Fitting a helical minibinder to a bacterial nucleotidyltransferase

This site on a bacterial nucleotidyltransferase mixes acidic and basic side chains with nonpolar patches and exposed backbone. A binder must displace water from that surface and compensate the polar groups it covers. The structures and binding effects described here all come from computation, not experiment.

Target sequence: MFKAEKQILKKIIGKLKKALGNGLIAVVAFGSRVRGDFTGESDFDVLIVVRERNADILNKIINIFQEFELKTNIPFSPIVKSMKTFEKEKAYQTGFFRNIESEGVPNNSCFHIRT

Starting 86-residue binder: NVSEALIDRKNEEVFQRVLARMRQHGKDPSKLSPEFIEFMKEVIGEYVEDGLVMFDQRGILTPENIERLLRKIVYAISEQGFRELN

Computed backbone of the complex, before any changes:
Amino acid sequence: MFKAEKQILKKIIGKLKKALGNGLIAVVAFGSRVRGDFTGESDFDVLIVVRERNADILNKIINIFQEFELKTNIPFSPIVKSMKTFEKEKAYQTGFFRNIESEGVPNNSCFHIRT
Amino acid sequence: NVSEALIDRKNEEVFQRVLARMRQHGKDPSKLSPEFIEFMKEVIGEYVEDGLVMFDQRGILTPENIERLLRKIVYAISEQGFRELN
Repeated sequence: MFKAEKQILKKIIGKLKKALGNGLIAVVAFGSRVRGDFTGESDFDVLIVVRERNADILNKIINIFQEFELKTNIPFSPIVKSMKTFEKEKAYQTGFFRNIESEGVPNNSCFHIRT
Repeated sequence: NVSEALIDRKNEEVFQRVLARMRQHGKDPSKLSPEFIEFMKEVIGEYVEDGLVMFDQRGILTPENIERLLRKIVYAISEQGFRELN
């Protein structure tokens, strides 16, 4: 992850905090190449964990990422998980959770995922 | 725009395709716990909505892209279902 992309993500996190307040639990950058799920894709994958997920929250998150994608040409791919569902993925040790655990960058983001 | 009705139809389609894929592989999905079934439905709903909304935002909400999304979800969820029955 380039320095410029990291700085842009910090700005996105700032906007997410303002829009969601206590509803924002975690933001984790991870790579599609490391997951092996997408060949030839260069999307910037970002997990967003929220306290409760609904249509309004999803739209707020996607609009913020779209704003920065338009300004920066970074192809963000936000993946939104409720805290409830993320904890279940952890409990079941799903492929998605194991990818986040092995390749996620939680200590370089503004939030930490509790494992 | 992605309607709630479209999401609901695709959620149900994915759920039924997961059950069918499990049966095709010799597994009985009726043995899955109610807790795991609830988990499957919740995760399917999140993956479907995220994908459809993103495709719509990018102007690529096409039958081809929807089907590719659904296949990925069916594969991932059915694989978890196999692990739950082992």

Each trial modifies the parent sequence, meaning the best design so far, and is judged against it. Replacements carry forward only where stated.

The first trial combines E46Y and Y47N in the binder's second helix. Glu46 rests against the target's Arg53 and Thr85 and hydrogen bonds to Ser82 and Thr85, while Tyr47 bonds to target Lys81 and Glu89. Predicted affinity decreases relative to the parent sequence. No reliable bound structure emerges; lost hydrogen bonds are a plausible cause, but neither replacement can be singled out.

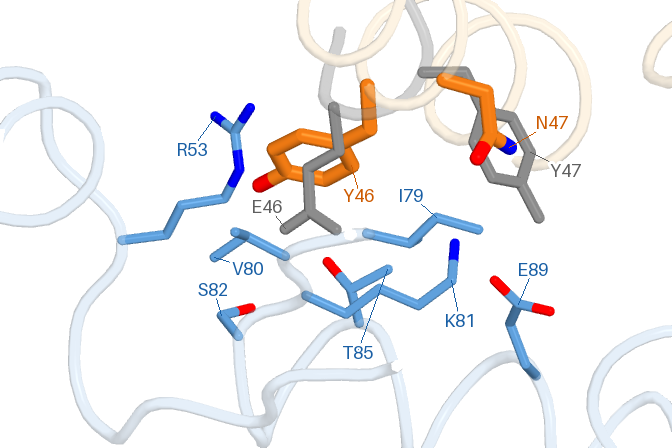
E46Y and Y47N, with old side chains gray, new ones orange, and target residues including Arg53, Lys81 and Thr85 blue. In every panel, a dashed line is a polar contact in that particular model; the description keeps to bonds found in a majority of the models.

E42G removes a binder glutamate that forms salt bridges with the target's Lys84 and Lys88. It leaves a weaker predicted binder. The new contacts are uncertain, but glycine cannot pair with lysine, and its flexibility may also loosen the helix.

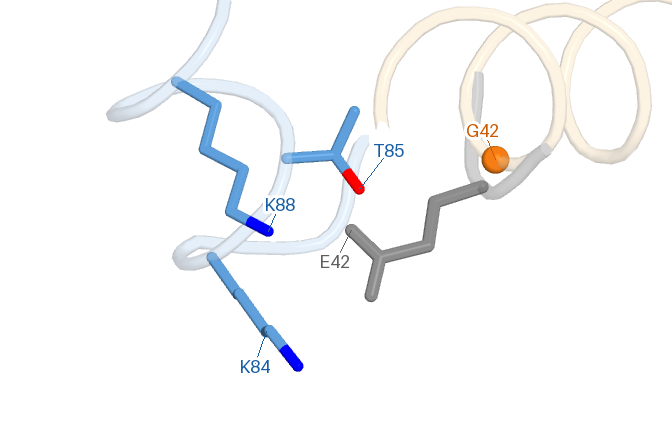
E42G beside target Lys84, Thr85 and Lys88.

Farther along the second helix, Q57K replaces a glutamine lying against the target's Ile62 and Gln66. This likely favors complex formation, and it joins the parent sequence. Lys57 keeps both contacts and adds hydrogen bonds to target Asn63 and, through backbone, Gln66. Binder Glu46 also gains a salt bridge with target Lys81. Lysine probably suits this spot by combining a greasy stem with a polar tip.

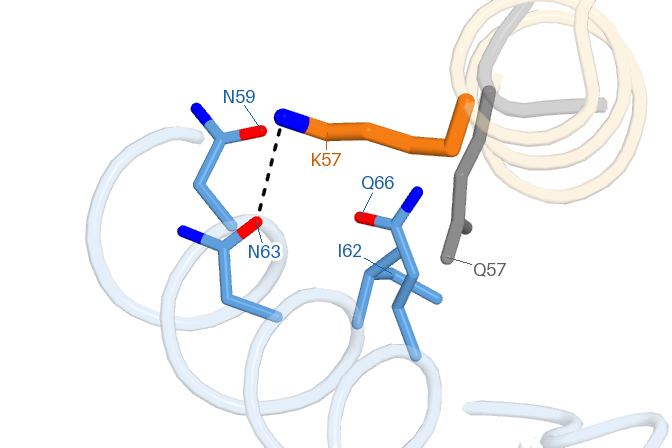
Q57K with target Ile62, Asn63 and Gln66.

E35S shortens a binder side chain that only grazes the target's Tyr92. Afterward, predicted affinity is about the same. Serine makes equally little contact, suggesting that this position contributes little.

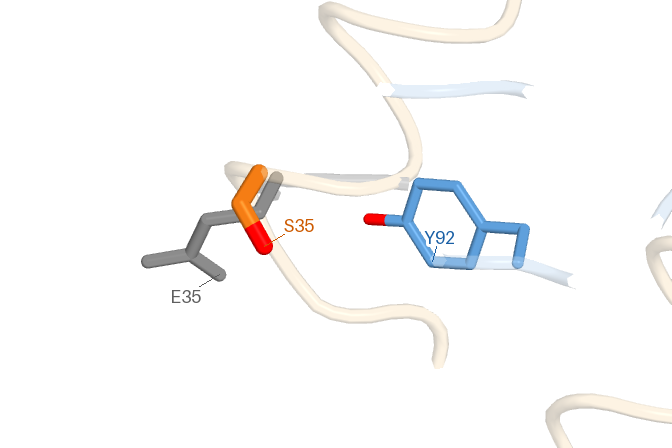
E35S near target Tyr92.

V53T puts a hydroxyl where the binder's valine nestles against target Leu58 and Ile62. The computed effect on binding is roughly neutral. Threonine retains only the Leu58 contact, but its similar branched shape seems sufficient.

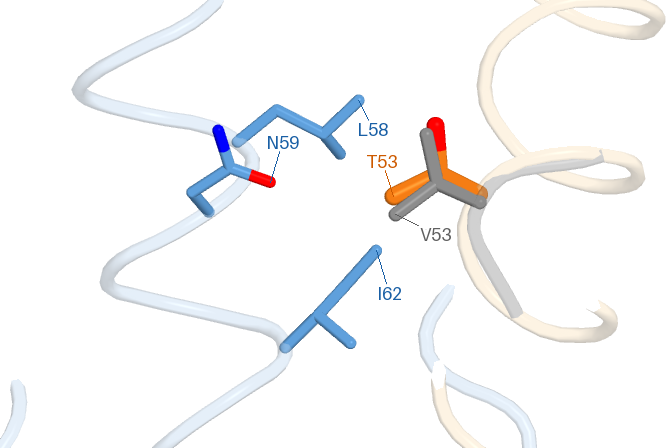
V53T facing target Leu58 and Ile62.

R58T replaces a binder arginine that pairs with the target's Glu69 and hydrogen bonds to its Phe76 backbone. Modelled affinity falls below that of the parent sequence. Threonine scarcely reaches Glu69, and binder Lys57 loses its bond to target Asn63. Arginine's length and charge both appear useful here.

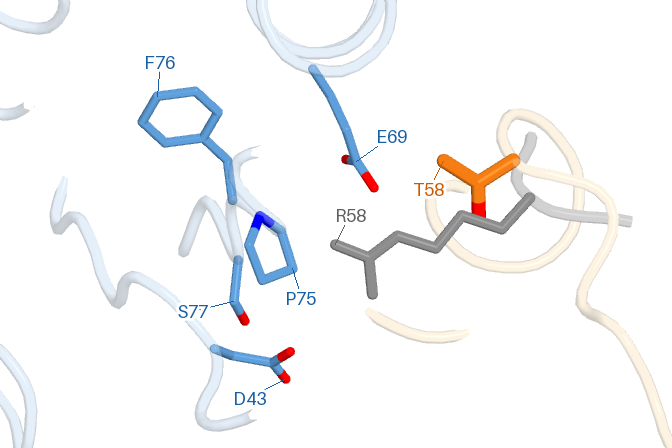
R58T with target Asp43, Glu69 and Phe76.

E49G removes a binder side chain that forms a salt bridge with target Arg53 and leans on Leu58. The result is expected to be a weaker binder. Glycine makes no lasting contact, and the backbone hydrogen bond between binder Lys57 and target Gln66 disappears. Losing hold of Arg53, destabilizing the helix, or both could be responsible.

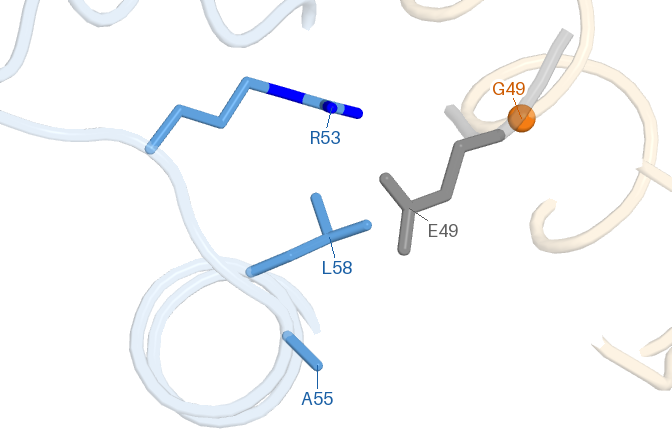
E49G near target Arg53 and Leu58.

The next trial pairs E35T with F39Y. Binder Glu35 merely brushes target Tyr92, whereas Phe39 sits among the target's Lys88, Glu89, Tyr92 and Thr94. The pair is predicted to strongly disfavor complex formation, and the binder cannot be placed with confidence. Since position 35 tolerates serine, suspicion falls on tyrosine's added hydroxyl, which may lack room or a partner, although this trial does not isolate it.

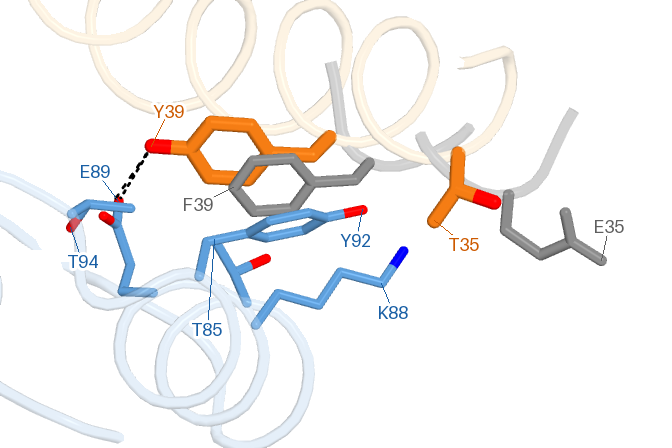
E35T and F39Y with target Lys88, Glu89, Tyr92 and Thr94.

Y47M and E49S alter the binder's Tyr47, which contacts and hydrogen bonds to target Lys81, and Glu49, the partner of target Arg53. After both replacements, computed affinity is essentially unchanged. Methionine finds no stable contact, serine hydrogen bonds to Arg53, and binder Glu46 loses a bond to target Ser82. Unlike glycine, serine keeps a link to Arg53, so position 49 may not need a charge.

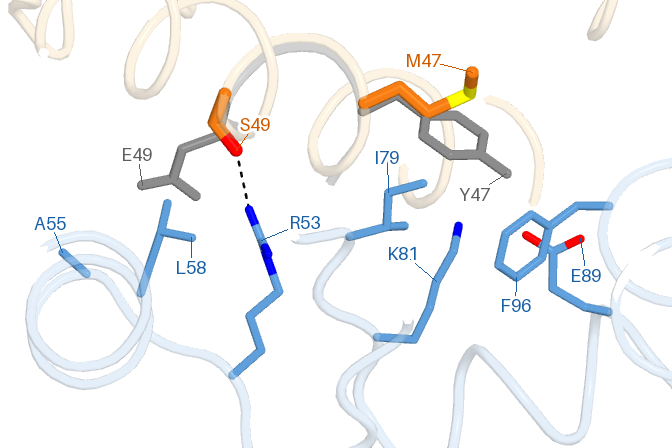
Y47M and E49S near target Arg53, Leu58 and Lys81.

V43R lengthens a second-helix valine that hardly reaches the target's Lys81, Thr85 and Glu89. The predicted effect on binding is strongly favorable, and Arg43 enters the parent sequence. It lies against target Glu89 and Thr94 and forms a salt bridge with Glu89. Filling the gap and pairing charges apparently outweigh its closeness to the positive Lys81.

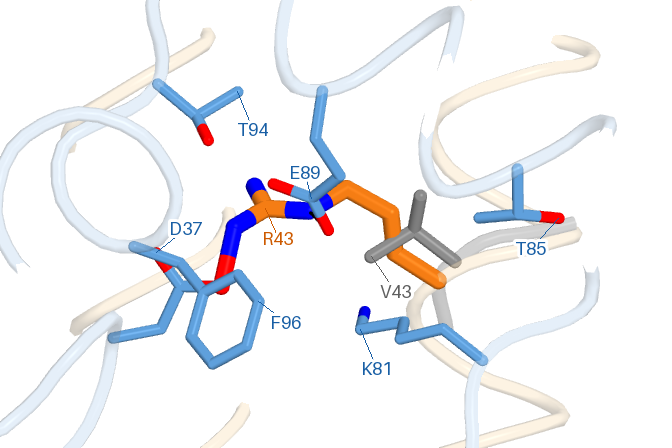
V43R among target Lys81, Glu89 and Thr94.

D50N neutralizes a binder aspartate that pairs with the target's Arg53 and hydrogen bonds to its Val80 backbone. Predicted affinity increases over the parent sequence, and the replacement is kept. Asn50 gives up the salt bridge but bonds to the backbones of both Pro78 and Val80 in a target strand. An amide can donate as well as accept hydrogen bonds, which probably suits that strand. Binder Tyr47 also regains its bond to target Glu89, and binder Arg43 no longer sits close to target Lys81.

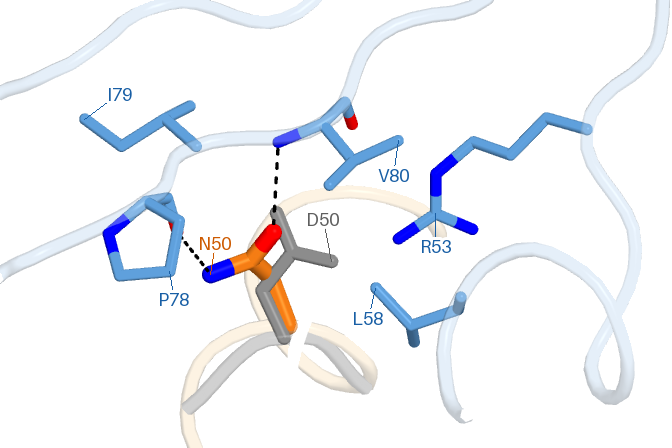
D50N alongside target Arg53, Pro78 and Val80.

F36Y and F39N change two binder rings that touch target Tyr92, with Phe39 also meeting Lys88, Glu89 and Thr94. Together they leave a much weaker predicted binder. Tyr36 preserves its contact, but Asn39 reaches only Lys88 and Tyr92. Binder Glu42 and Arg43 lose their salt bridges, and binder Gln80 loses its bond to the Tyr92 backbone. Removal of the ring at 39 is the likelier cause.

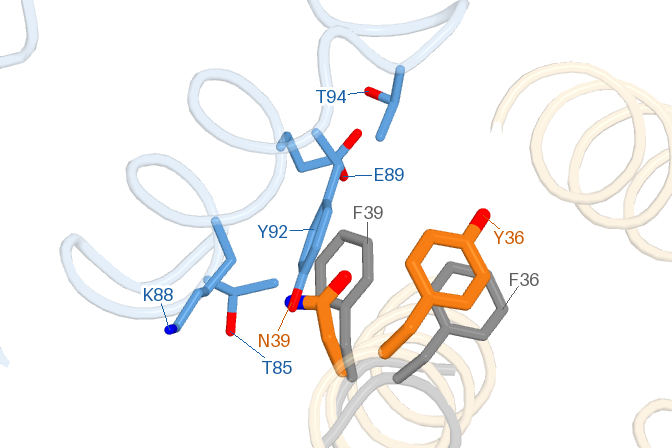
F36Y and F39N with target Lys88, Glu89 and Tyr92.

R43E reverses the charge of the binder arginine that pairs with target Glu89 and touches Thr94. This likely disfavors complex formation. The new carboxylate sits near that of Glu89, and binder Tyr47 and Gln80 lose their hydrogen bonds to the target. Repulsion where there was attraction is the natural explanation.

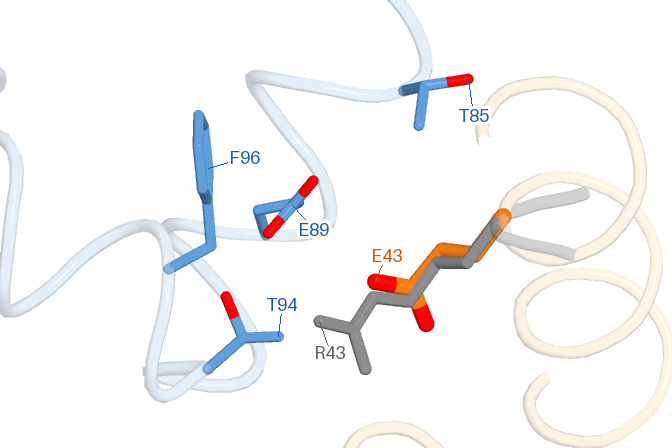
R43E near target Glu89 and Thr94.

E46A trims a binder glutamate that rests on target Arg53 and Thr85, pairs with Lys81, and hydrogen bonds to Ser82 and Thr85. After this replacement, modelled affinity is lower. Alanine keeps only a backbone hydrogen bond with Arg53, and binder Tyr47 lets go of target Glu89. Because alanine suits helices well, the missing side-chain network probably explains the drop.

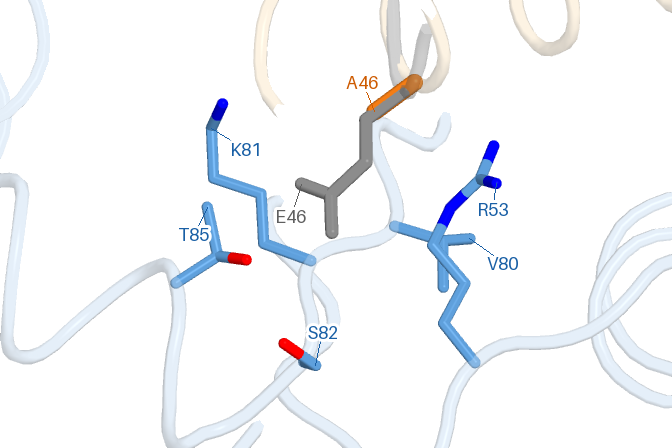
E46A with target Arg53, Lys81, Ser82 and Thr85.

F36Y now accompanies Y47M. In the parent sequence, Phe36 touches target Tyr92 and Tyr47 hydrogen bonds to target Glu89. The computed effect is about neutral. Tyr36 stays on Tyr92, joined by binder Glu84, while methionine again makes no persistent contact. Both replacements seem tolerable, strengthening the case against F39N in the earlier pair.

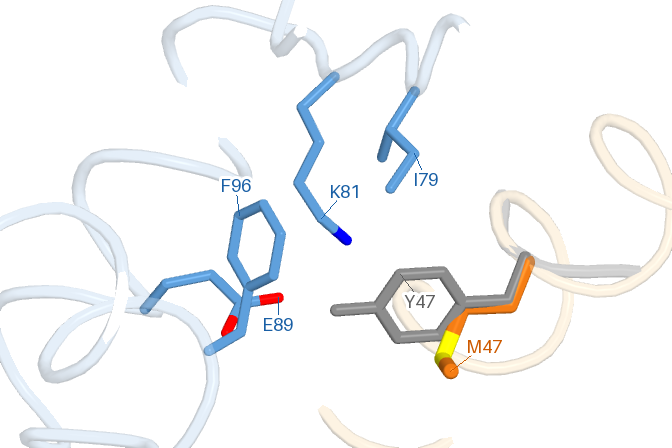
Y47M near target Ile79, Lys81 and Glu89.

F39D puts an acid in place of the binder ring seated among target Lys88, Glu89, Tyr92 and Thr94. Predicted affinity decreases against the parent sequence. Aspartate forms a salt bridge with Lys88 and a hydrogen bond to Tyr92 but loses Glu89 and Thr94. Binder Glu42 gives up its own bridge to Lys88 and settles against target Thr85. The new polar contacts apparently cannot repay the ring's broad packing.

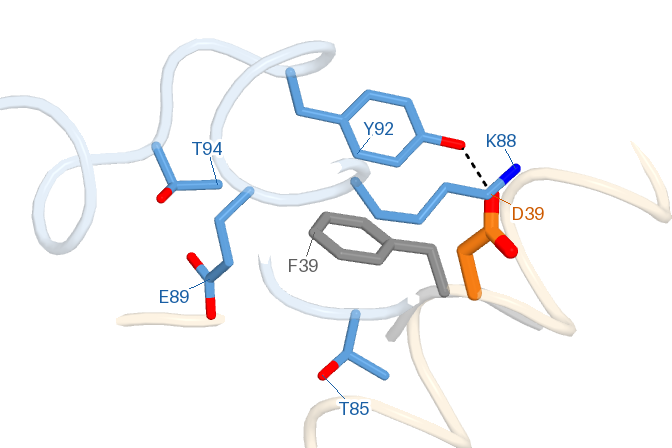
F39D among target Lys88, Glu89, Tyr92 and Thr94.

E49S is next combined with Q80D. Binder Glu49 engages target Arg53 and Leu58, while Gln80, in the binder's third helix, touches target Thr94 and bonds to the Tyr92 backbone. The pair leaves a stronger predicted binder, and both replacements are kept. Ser49 hydrogen bonds to Arg53, and Asp80 stays on Thr94 while bonding to the target's Gly95 backbone. Binder Glu46 and Glu84 gain packing against target Lys81 and Tyr92, respectively, although binder Arg43 again approaches Lys81. Aspartate may suit this target loop's backbone, but neither replacement is tested alone.

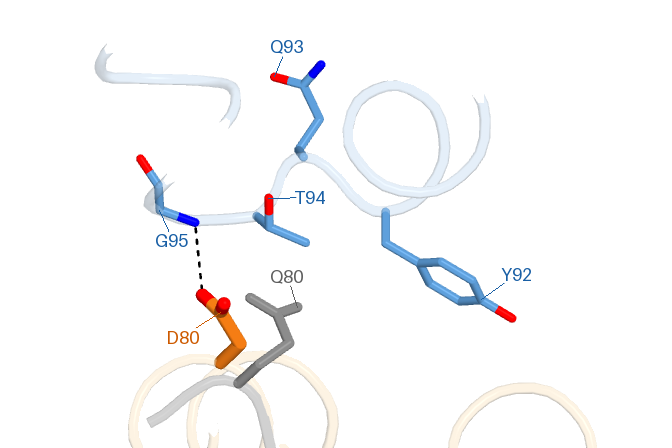
Q80D beside target Tyr92, Thr94 and Gly95.

The best design overall carries V43R, E49S, D50N, Q57K and Q80D. It is predicted to bind far better than the start, with a confidently modelled interface.

Final binder: NVSEALIDRKNEEVFQRVLARMRQHGKDPSKLSPEFIEFMKERIGEYVSNGLVMFDKRGILTPENIERLLRKIVYAISEDGFRELN

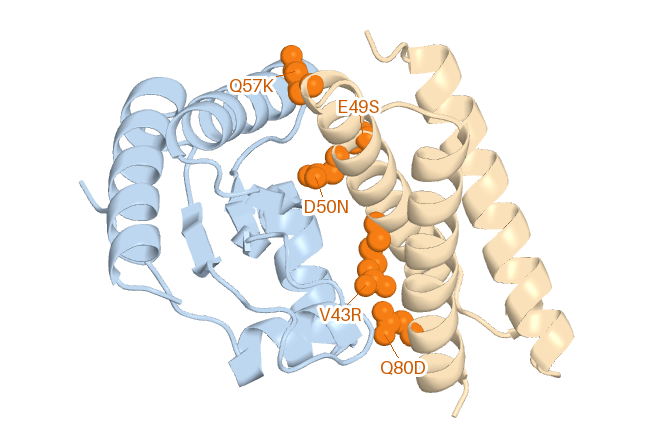
The final complex, with the target pale blue, the binder pale orange, and side chains that differ from the start as orange spheres.

Against this target, the predictions favor an interface carried mainly by the binder's second helix. They prefer phenylalanine at 39 against the patch around target Tyr92, glutamate at 42 for target Lys88, and glutamate at 46 for target Lys81, Ser82 and Thr85. Long positive side chains suit 43, 57 and 58, where they reach the target's Glu89, Asn63 and Glu69, respectively. An amide at 50 matches the target strand's backbone, and serine at 49 with aspartate at 80 is favored as a pair.

Binder positions 35, 36, 47 and 53 appear more forgiving, within the few replacements tried. The predictions argue against glycine at 42 or 49, an acid at 43, short side chains at 46 or 58, and trading the phenylalanine at 39 for something more polar.